Designing a Minibinder Against a Chloroflexota Dehydratase

An arginine on a loop marks one side of the binding site on this Chloroflexota dehydratase. Beside it lie a leucine and several strands, one of which carries a pair of consecutive glycines. The binder is a 63-residue miniprotein that meets the site mainly through its own strands.

Target sequence: MSESNTIPKSLQEAIGTESKKLSNDIEKGAIRRFAEAIEDNNPLYVDENYAKSIGYRNVIAPPTFLRSVQTDPLPDHIKSPYSAVVDGGSVWEYFSPVCAGDIITTITTFENVFDRDGRLGNMIFLIKTTRYTNQLSELVATQTTTSITYEPKKEN

Starting binder: MKVFIQDVNTLEQIELNLTKEELKQLLDSVEVEEMDVEYGILMVVFLYNGKRYLLVAHVNDEQ

Predicted complex (target, then binder):
Amino acid sequence: MSESNTIPKSLQEAIGTESKKLSNDIEKGAIRRFAEAIEDNNPLYVDENYAKSIGYRNVIAPPTFLRSVQTDPLPDHIKSPYSAVVDGGSVWEYFSPVCAGDIITTITTFENVFDRDGRLGNMIFLIKTTRYTNQLSELVATQTTTSITYEPKKEN
Amino acid sequence: MKVFIQDVNTLEQIELNLTKEELKQLLDSVEVEEMDVEYGILMVVFLYNGKRYLLVAHVNDEQ
């Protein structure tokens, strides 16, 4: 049986593998600069007294601020056998606000792998999810990313 | 929406931000060889000026 029609066993067995954890201190000044760059004057991003008066720990970050937080990659052995890679995009979900002074820990998990046959031959899809948690062990966001891989044909 | 287009021979790719109407116009202007949706991801294989491309766009339920 040709292996081109199946996902490598080692890749299937790697489902659930995690990156290293990476912790990021969330700084008030970084939030302010980000809010200024996106031209959002919401006082929750810049006025600590206001944010605290309505119950937040400090100024909050706009949701997209988390896209600037560092993450660690999955281990190198988690990769498709195919040489072409195209970005399948990401889906973000936000659950809790991020506040200045928070410590955000990121972990990326190799969530799933599947394949499909098509015009370019077999394609392998690699699904990973990055989970963002704060110092209170609350999940604040997830980012699920899909990579689409295939083997380019050399000729005709 | 964010759209990725890869030349399947050179593997060079570009990222575009298109409206749904612009994407429709692009796909109407090329020779589509295959179109499929998997995991909310639109995949289109098409020919343009004798070259083959793979278009990928995330089909998001939110606008």

Every structure and binding outcome described here is computed, and none has been measured. Each mutant is made from the incumbent, the best design so far, and compared with it. Mutations always refer to the binder.

1. F4L/E33R/M43R changes three strand residues. Binder Phe4 rests on target Asp87, Glu33 forms a salt bridge with target Arg119, and Met43 lies against target Phe125 and Ile148. Predicted binding is greatly reduced, and the starting design stays. No reliable bound arrangement emerges. Charge repulsion at position 33 and a charge on a hydrophobic surface at position 43 are plausible causes, but they cannot be separated.

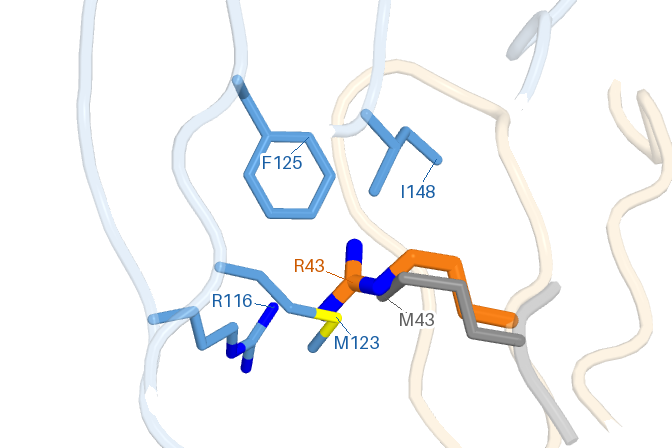
M43R is shown near target Phe125 and Ile148, with the old side chain gray, the new one orange and target residues blue. Dashes in these pictures mark polar contacts in a single prediction; only those that persist from model to model count as bonds in the text.

2. V56A shortens a fifth-strand residue that touches target Val86 and Ile148. The mutant is predicted to bind more tightly and becomes the incumbent. Ala56 only grazes target Asp87, Gly88 and Ile148, but binder Phe4 now reaches target Gly89, and binder Gln13 contacts target Val86 and hydrogen-bonds to the Asp87 backbone. The smaller side chain probably lets the neighboring strands settle against the target.

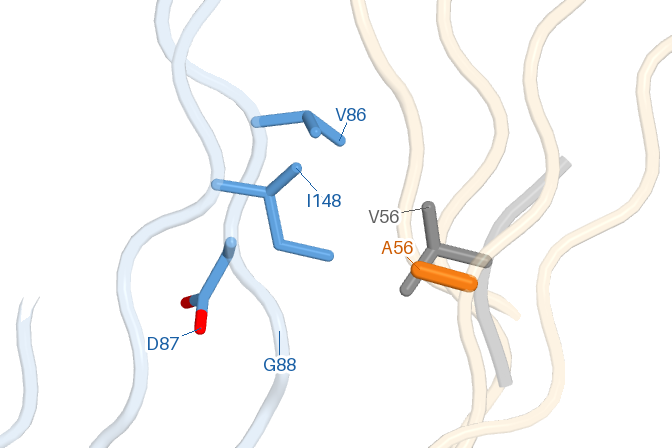
V56A is shown with target Val86, Asp87, Gly88 and Ile148.

3. In V45M/R52Q/Q63L, the residues replaced are Val45, which sits against target Arg119 and Leu120; Arg52, close to the like charge of that arginine; and terminal Gln63, hydrogen-bonded to target Arg67. The combination is predicted to impair binding and is dropped. Met45 keeps the same partners, Gln52 brushes target Leu120, and Leu63 has no lasting contact. Binder Leu54 also leaves target Tyr150. Any relief from repulsion is apparently outweighed.

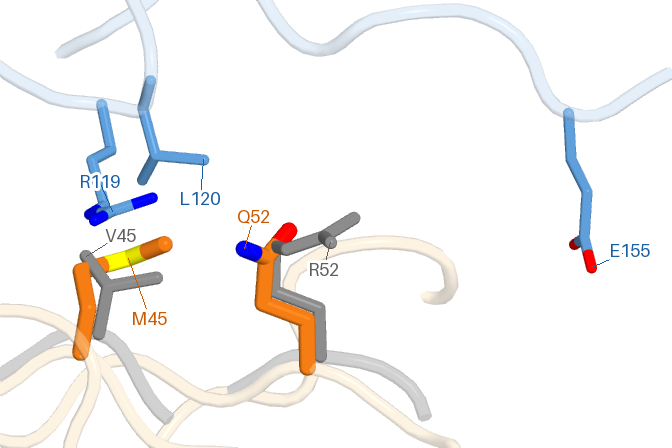
V45M and R52Q are shown with target Arg119 and Leu120.

4. Q6W/D36W/Q63S replaces Gln6, a first-strand residue that hydrogen-bonds to target Tyr150 and the Val85 backbone. It also changes Asp36, in faint contact with target Arg116, and Gln63, the partner of target Arg67. The mutant is predicted to bind more weakly and is set aside. Trp6 lies on target Val86 and Asp87, and Trp36 on target Arg116 and Met123, while Ser63 finds no steady partner. The added bulk seems a poor exchange for the glutamines' hydrogen bonds.

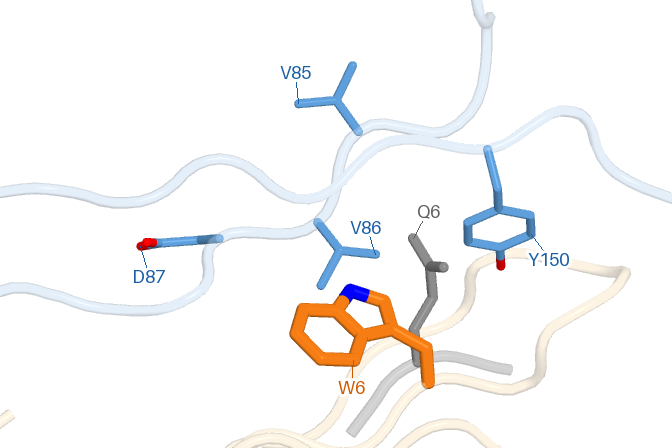
Q6W is shown with target Val85, Val86, Asp87 and Tyr150.

5. F4M/E38Y/H58N alters Phe4, on target Asp87 and Gly89; Glu38, against target Arg116; and His58, which spans target Gly89 to Val91. Predicted binding is improved, making this the incumbent. Tyr38 lies against target Arg116 and Phe125 and hydrogen-bonds to the Asp115 backbone. Met4 keeps only Asp87 and Asn58 only Gly89, while binder Lys2 gains a salt bridge to target Asp87. Tyrosine suits a patch that is both aromatic and polar, although its contribution is not isolated.

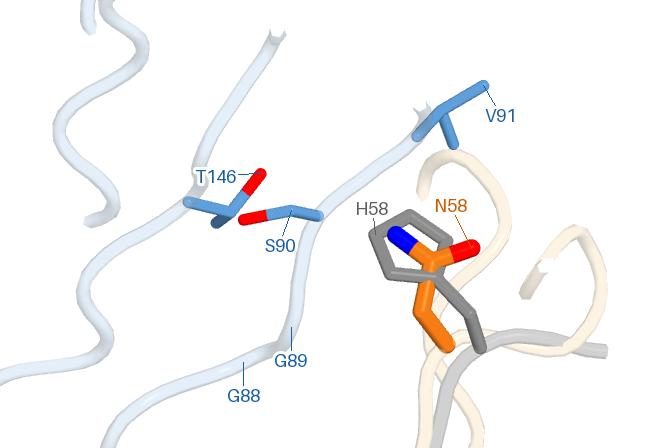
H58N is shown with target Gly88, Gly89, Ser90 and Val91.

6. M4R/D36Q/V45Y acts on Met4, beside target Asp87; Asp36, now salt-bridged to target Arg116; and Val45, against target Arg119 and Leu120. It is predicted to be strongly deleterious, so the incumbent stands. Arg4 pairs with target Asp87, but binder Lys2 loses that pairing and Gln36 loses Arg116. Tyr45 retains the valine's partners, yet binder Glu34 no longer hydrogen-bonds to the target Arg119 backbone. The large ring may push the loop away.

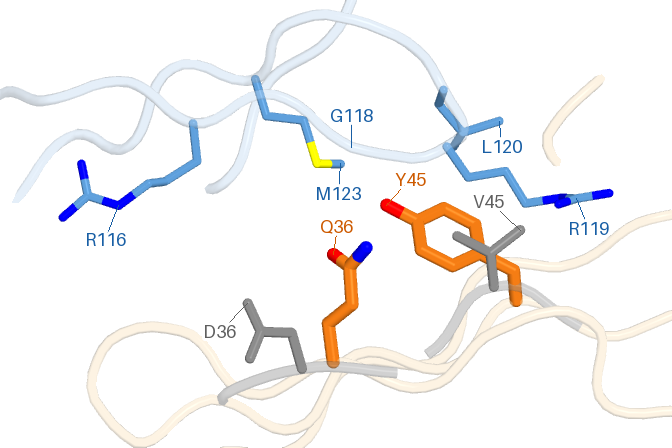
V45Y and D36Q are shown with target Arg116, Gly118, Arg119 and Leu120.

7. L18M changes a second-strand residue with no persistent target contact. Predicted binding is essentially unchanged, and leucine is retained. Methionine makes no lasting contact either, as expected for a conservative swap outside the interface.

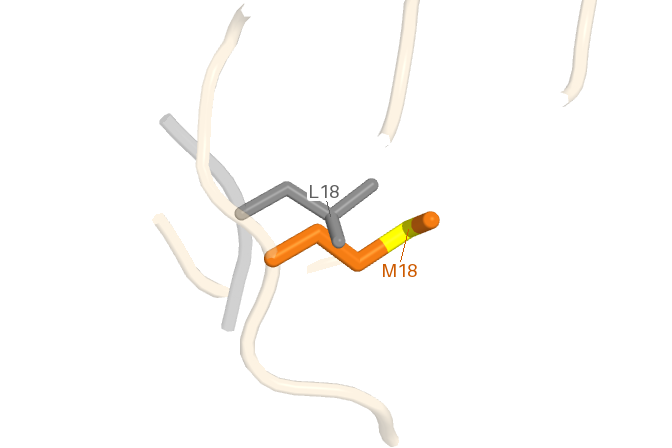
L18M is shown, with no target residue near enough to draw.

8. M4F/M43T restores phenylalanine in place of Met4, which touches target Asp87, and shortens Met43, which touches target Arg116, Phe125 and Ile148. The pair is predicted to be advantageous and is carried forward. Phe4 regains target Gly89, while Thr43 contacts only Phe125. Binder Gln13 hydrogen-bonds to the backbones of target Val85 and Asp87, and binder Asn58 forms a backbone-to-backbone bond with target Gly88, though the Lys2 salt bridge goes. Closer strand pairing may explain the gain, which belongs to the two mutations jointly.

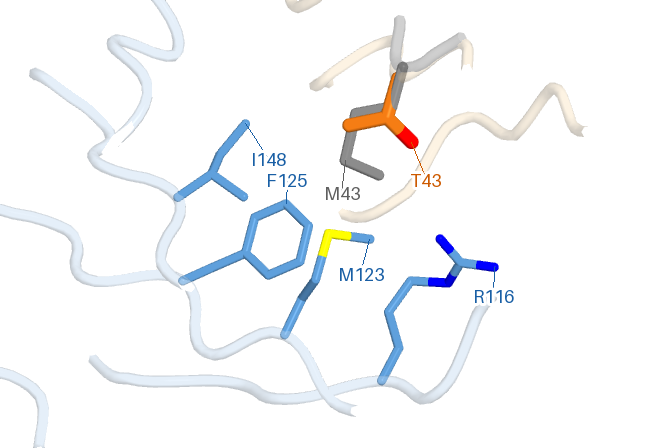
M43T is shown with target Arg116, Met123, Phe125 and Ile148.

9. Y39N replaces a loop tyrosine resting on target Phe114. The mutation is predicted to be neutral and is not adopted. Asn39 still touches Phe114, although binder Tyr38 loses its hydrogen bond to target Asp115. Neither that bond nor a ring at position 39 appears essential.

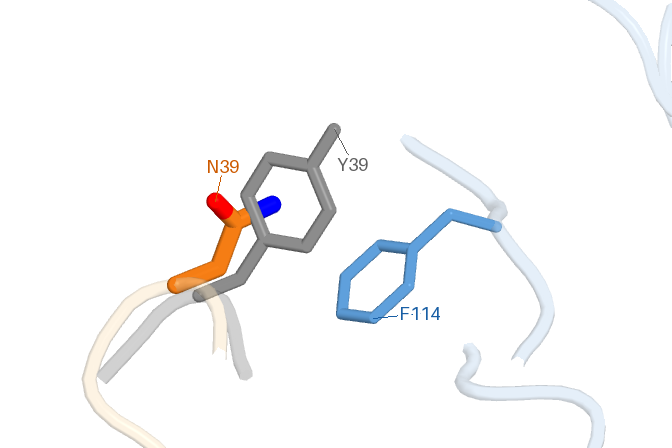
Y39N is shown with target Phe114.

10. E34S/V45M targets two residues facing the arginine-bearing loop. Glu34 forms a salt bridge with target Arg116, touches Gly118 and Arg119, and hydrogen-bonds to the Arg119 backbone; Val45 meets target Arg119 and Leu120. The mutant is predicted to bind much more weakly and is discarded. Ser34 scarcely reaches Arg119, while Met45 keeps the valine's partners. Loss of the glutamate's reach and charge is a likely cause, but Met45 also appeared in mutant 3 and may share responsibility.

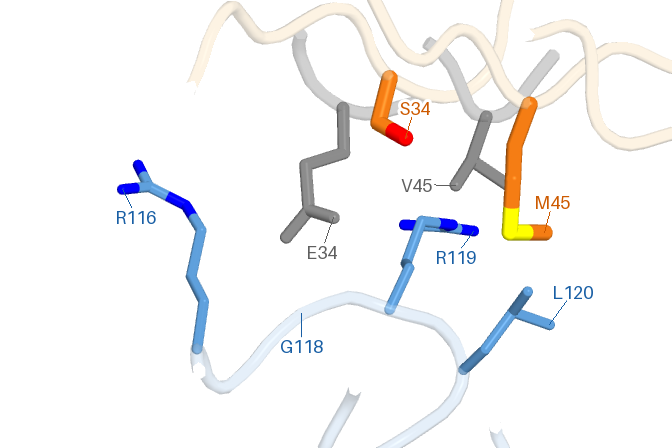
V45M and E34S are shown with target Arg116, Gly118, Arg119 and Leu120.

11. Q6A/E34R/R52K removes Gln6, bonded to target Val85 and Tyr150; reverses the charge of Glu34, paired with target Arg116; and swaps Arg52, near target Arg119, for lysine. The set is predicted to be severely damaging, and the incumbent remains. The model yields no dependable complex, so new contacts cannot be read. Removing hydrogen bonds at one end while setting arginine against arginines at the other probably undermines both.

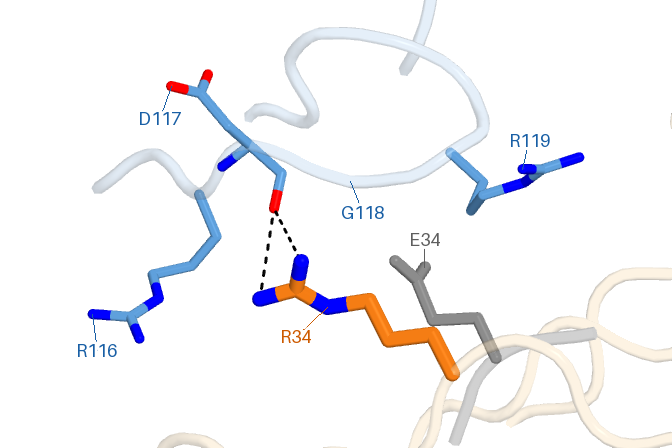
E34R is shown with target Arg116, Asp117, Gly118 and Arg119.

12. Q13Y/E34D/N58H changes Gln13, bonded to the backbones of target Val85 and Asp87; Glu34, which links target Arg116 and Arg119; and Asn58, alongside target Gly88 and Gly89. Predicted binding is reduced, and the mutant is not kept. Tyr13 touches target Val86 without the hydrogen bonds. Asp34 holds the Arg119 backbone but loses the Arg116 salt bridge, perhaps because it is shorter. His58 preserves the Gly88 bond and adds target Val91, which points suspicion toward the other two mutations.

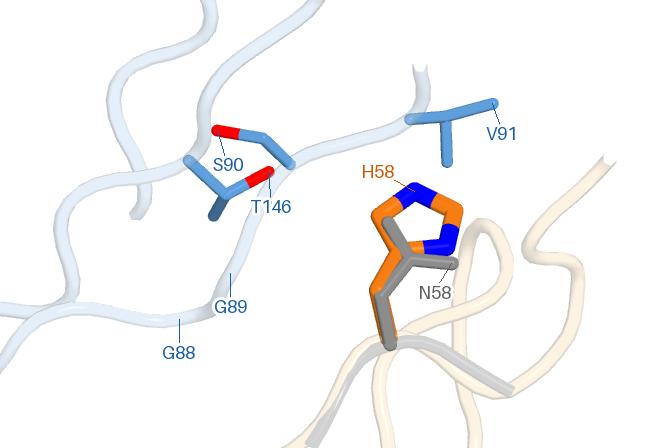
N58H is shown with target Gly88, Gly89, Ser90 and Val91.

13. A56T enlarges the alanine that lightly contacts target Val86, Asp87, Gly88 and Ile148. It is predicted to be tolerated, with no clear gain, so alanine stays. Thr56 meets Val86 and Ile148 and hydrogen-bonds to the Asp87 backbone, while binder Asn58 loses its bond to target Gly88. Threonine is close to valine in size, but its hydroxyl may compensate for the bulk.

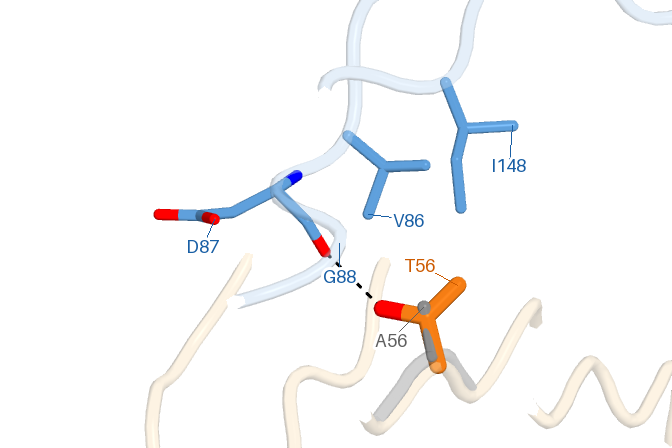
A56T is shown with target Val86, Asp87, Gly88 and Ile148.

14. Y39H/A56E changes Tyr39, on target Phe114, and Ala56, facing target Val86 to Gly88 and Ile148. The pair is predicted to impair binding greatly and is rejected. His39 keeps Phe114, while Glu56 presses against Val86 and Ile148, and binder Thr43 loses target Phe125. Since position 39 accepted asparagine, the likelier cause is a carboxylate confined between hydrophobic side chains.

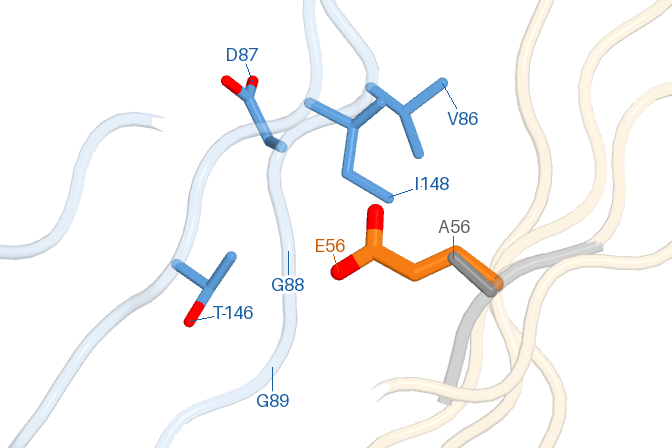
A56E is shown with target Val86, Asp87, Gly88 and Ile148.

15. Q6F replaces the glutamine that touches target Val86 and hydrogen-bonds to Tyr150 and the Val85 backbone. Predicted binding is sharply reduced, and glutamine is retained. Phe6 contacts Val86 and Tyr150 but can make neither bond. Binder Val8, Leu11 and Gln13 also lose contacts with target Tyr150, Ala84 and Val85, respectively. This single mutation suggests that Gln6 positions the whole surrounding region.

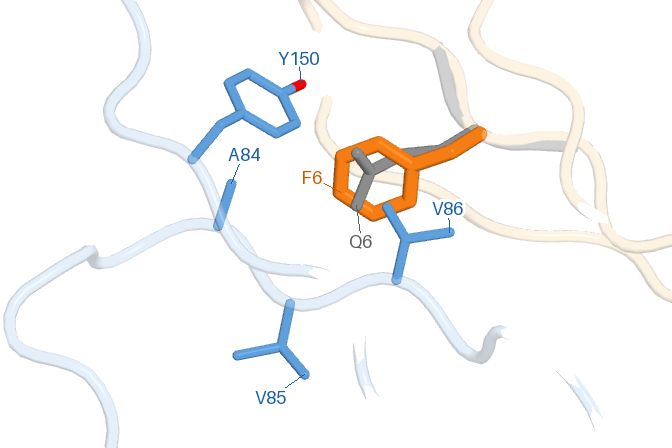
Q6F is shown with target Ala84, Val85, Val86 and Tyr150.

16. F4L/Q13I substitutes aliphatic residues for Phe4, on target Asp87 and Gly89, and Gln13, bonded to the backbones of target Val85 and Asp87. The change is predicted to be deleterious and is dropped. Leu4 no longer reaches Gly89, and Ile13 only skims target Val85 and Val86. As in mutant 12, the missing backbone hydrogen bonds may matter, though position 13 is never varied alone.

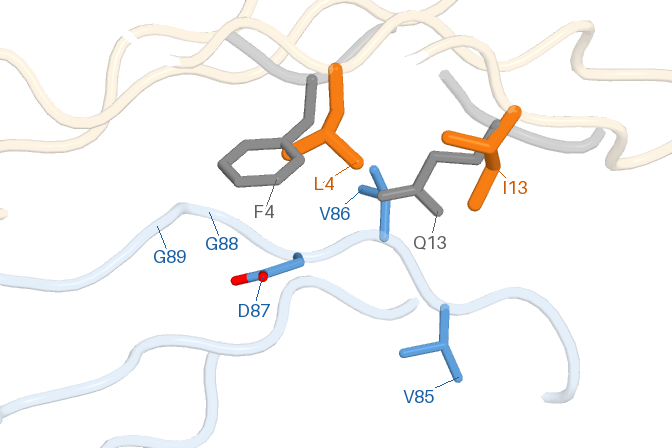
F4L and Q13I are shown with target Val85, Val86, Asp87, Gly88 and Gly89.

The best design is mutant 8, which carries E38Y/M43T/V56A/H58N relative to the start. It is predicted to bind much more tightly than the starting design, and its interface is modelled with confidence.

Final binder: MKVFIQDVNTLEQIELNLTKEELKQLLDSVEVEEMDVYYGILTVVFLYNGKRYLLAANVNDEQ

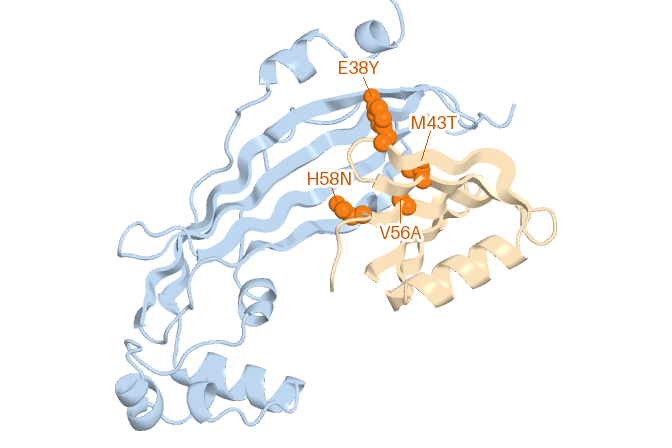
The final complex is shown with the target pale blue, the binder pale orange and the side chains that differ from the start as orange spheres.

The predictions favor a binder that hydrogen-bonds to the target strand from Val85 to Gly88. Glutamine at binder position 6 has the clearest support, aided by Gln13 and the backbone of residue 58, with Phe4 covering target Asp87 and Gly89. Binder position 56 is best kept small and uncharged, as alanine or threonine.

Toward target Arg116 and Arg119, the predictions favor acidic residues at binder positions 33, 34 and 36, especially glutamate at 34, with a compact Val45 against the loop. Binder Tyr38 and Thr43 suit the patch around target Phe125, and binder Val8 and Leu54 cover target Leu120 and Tyr150. Binder positions 18 and 39 tolerate the single changes tried. The features to avoid, most inferred from combined mutations, are aromatic rings at position 6, nonpolar or bulky replacements at 13, added bulk at 45, positive charge at 33 or 34, and charged side chains at 43 or 56.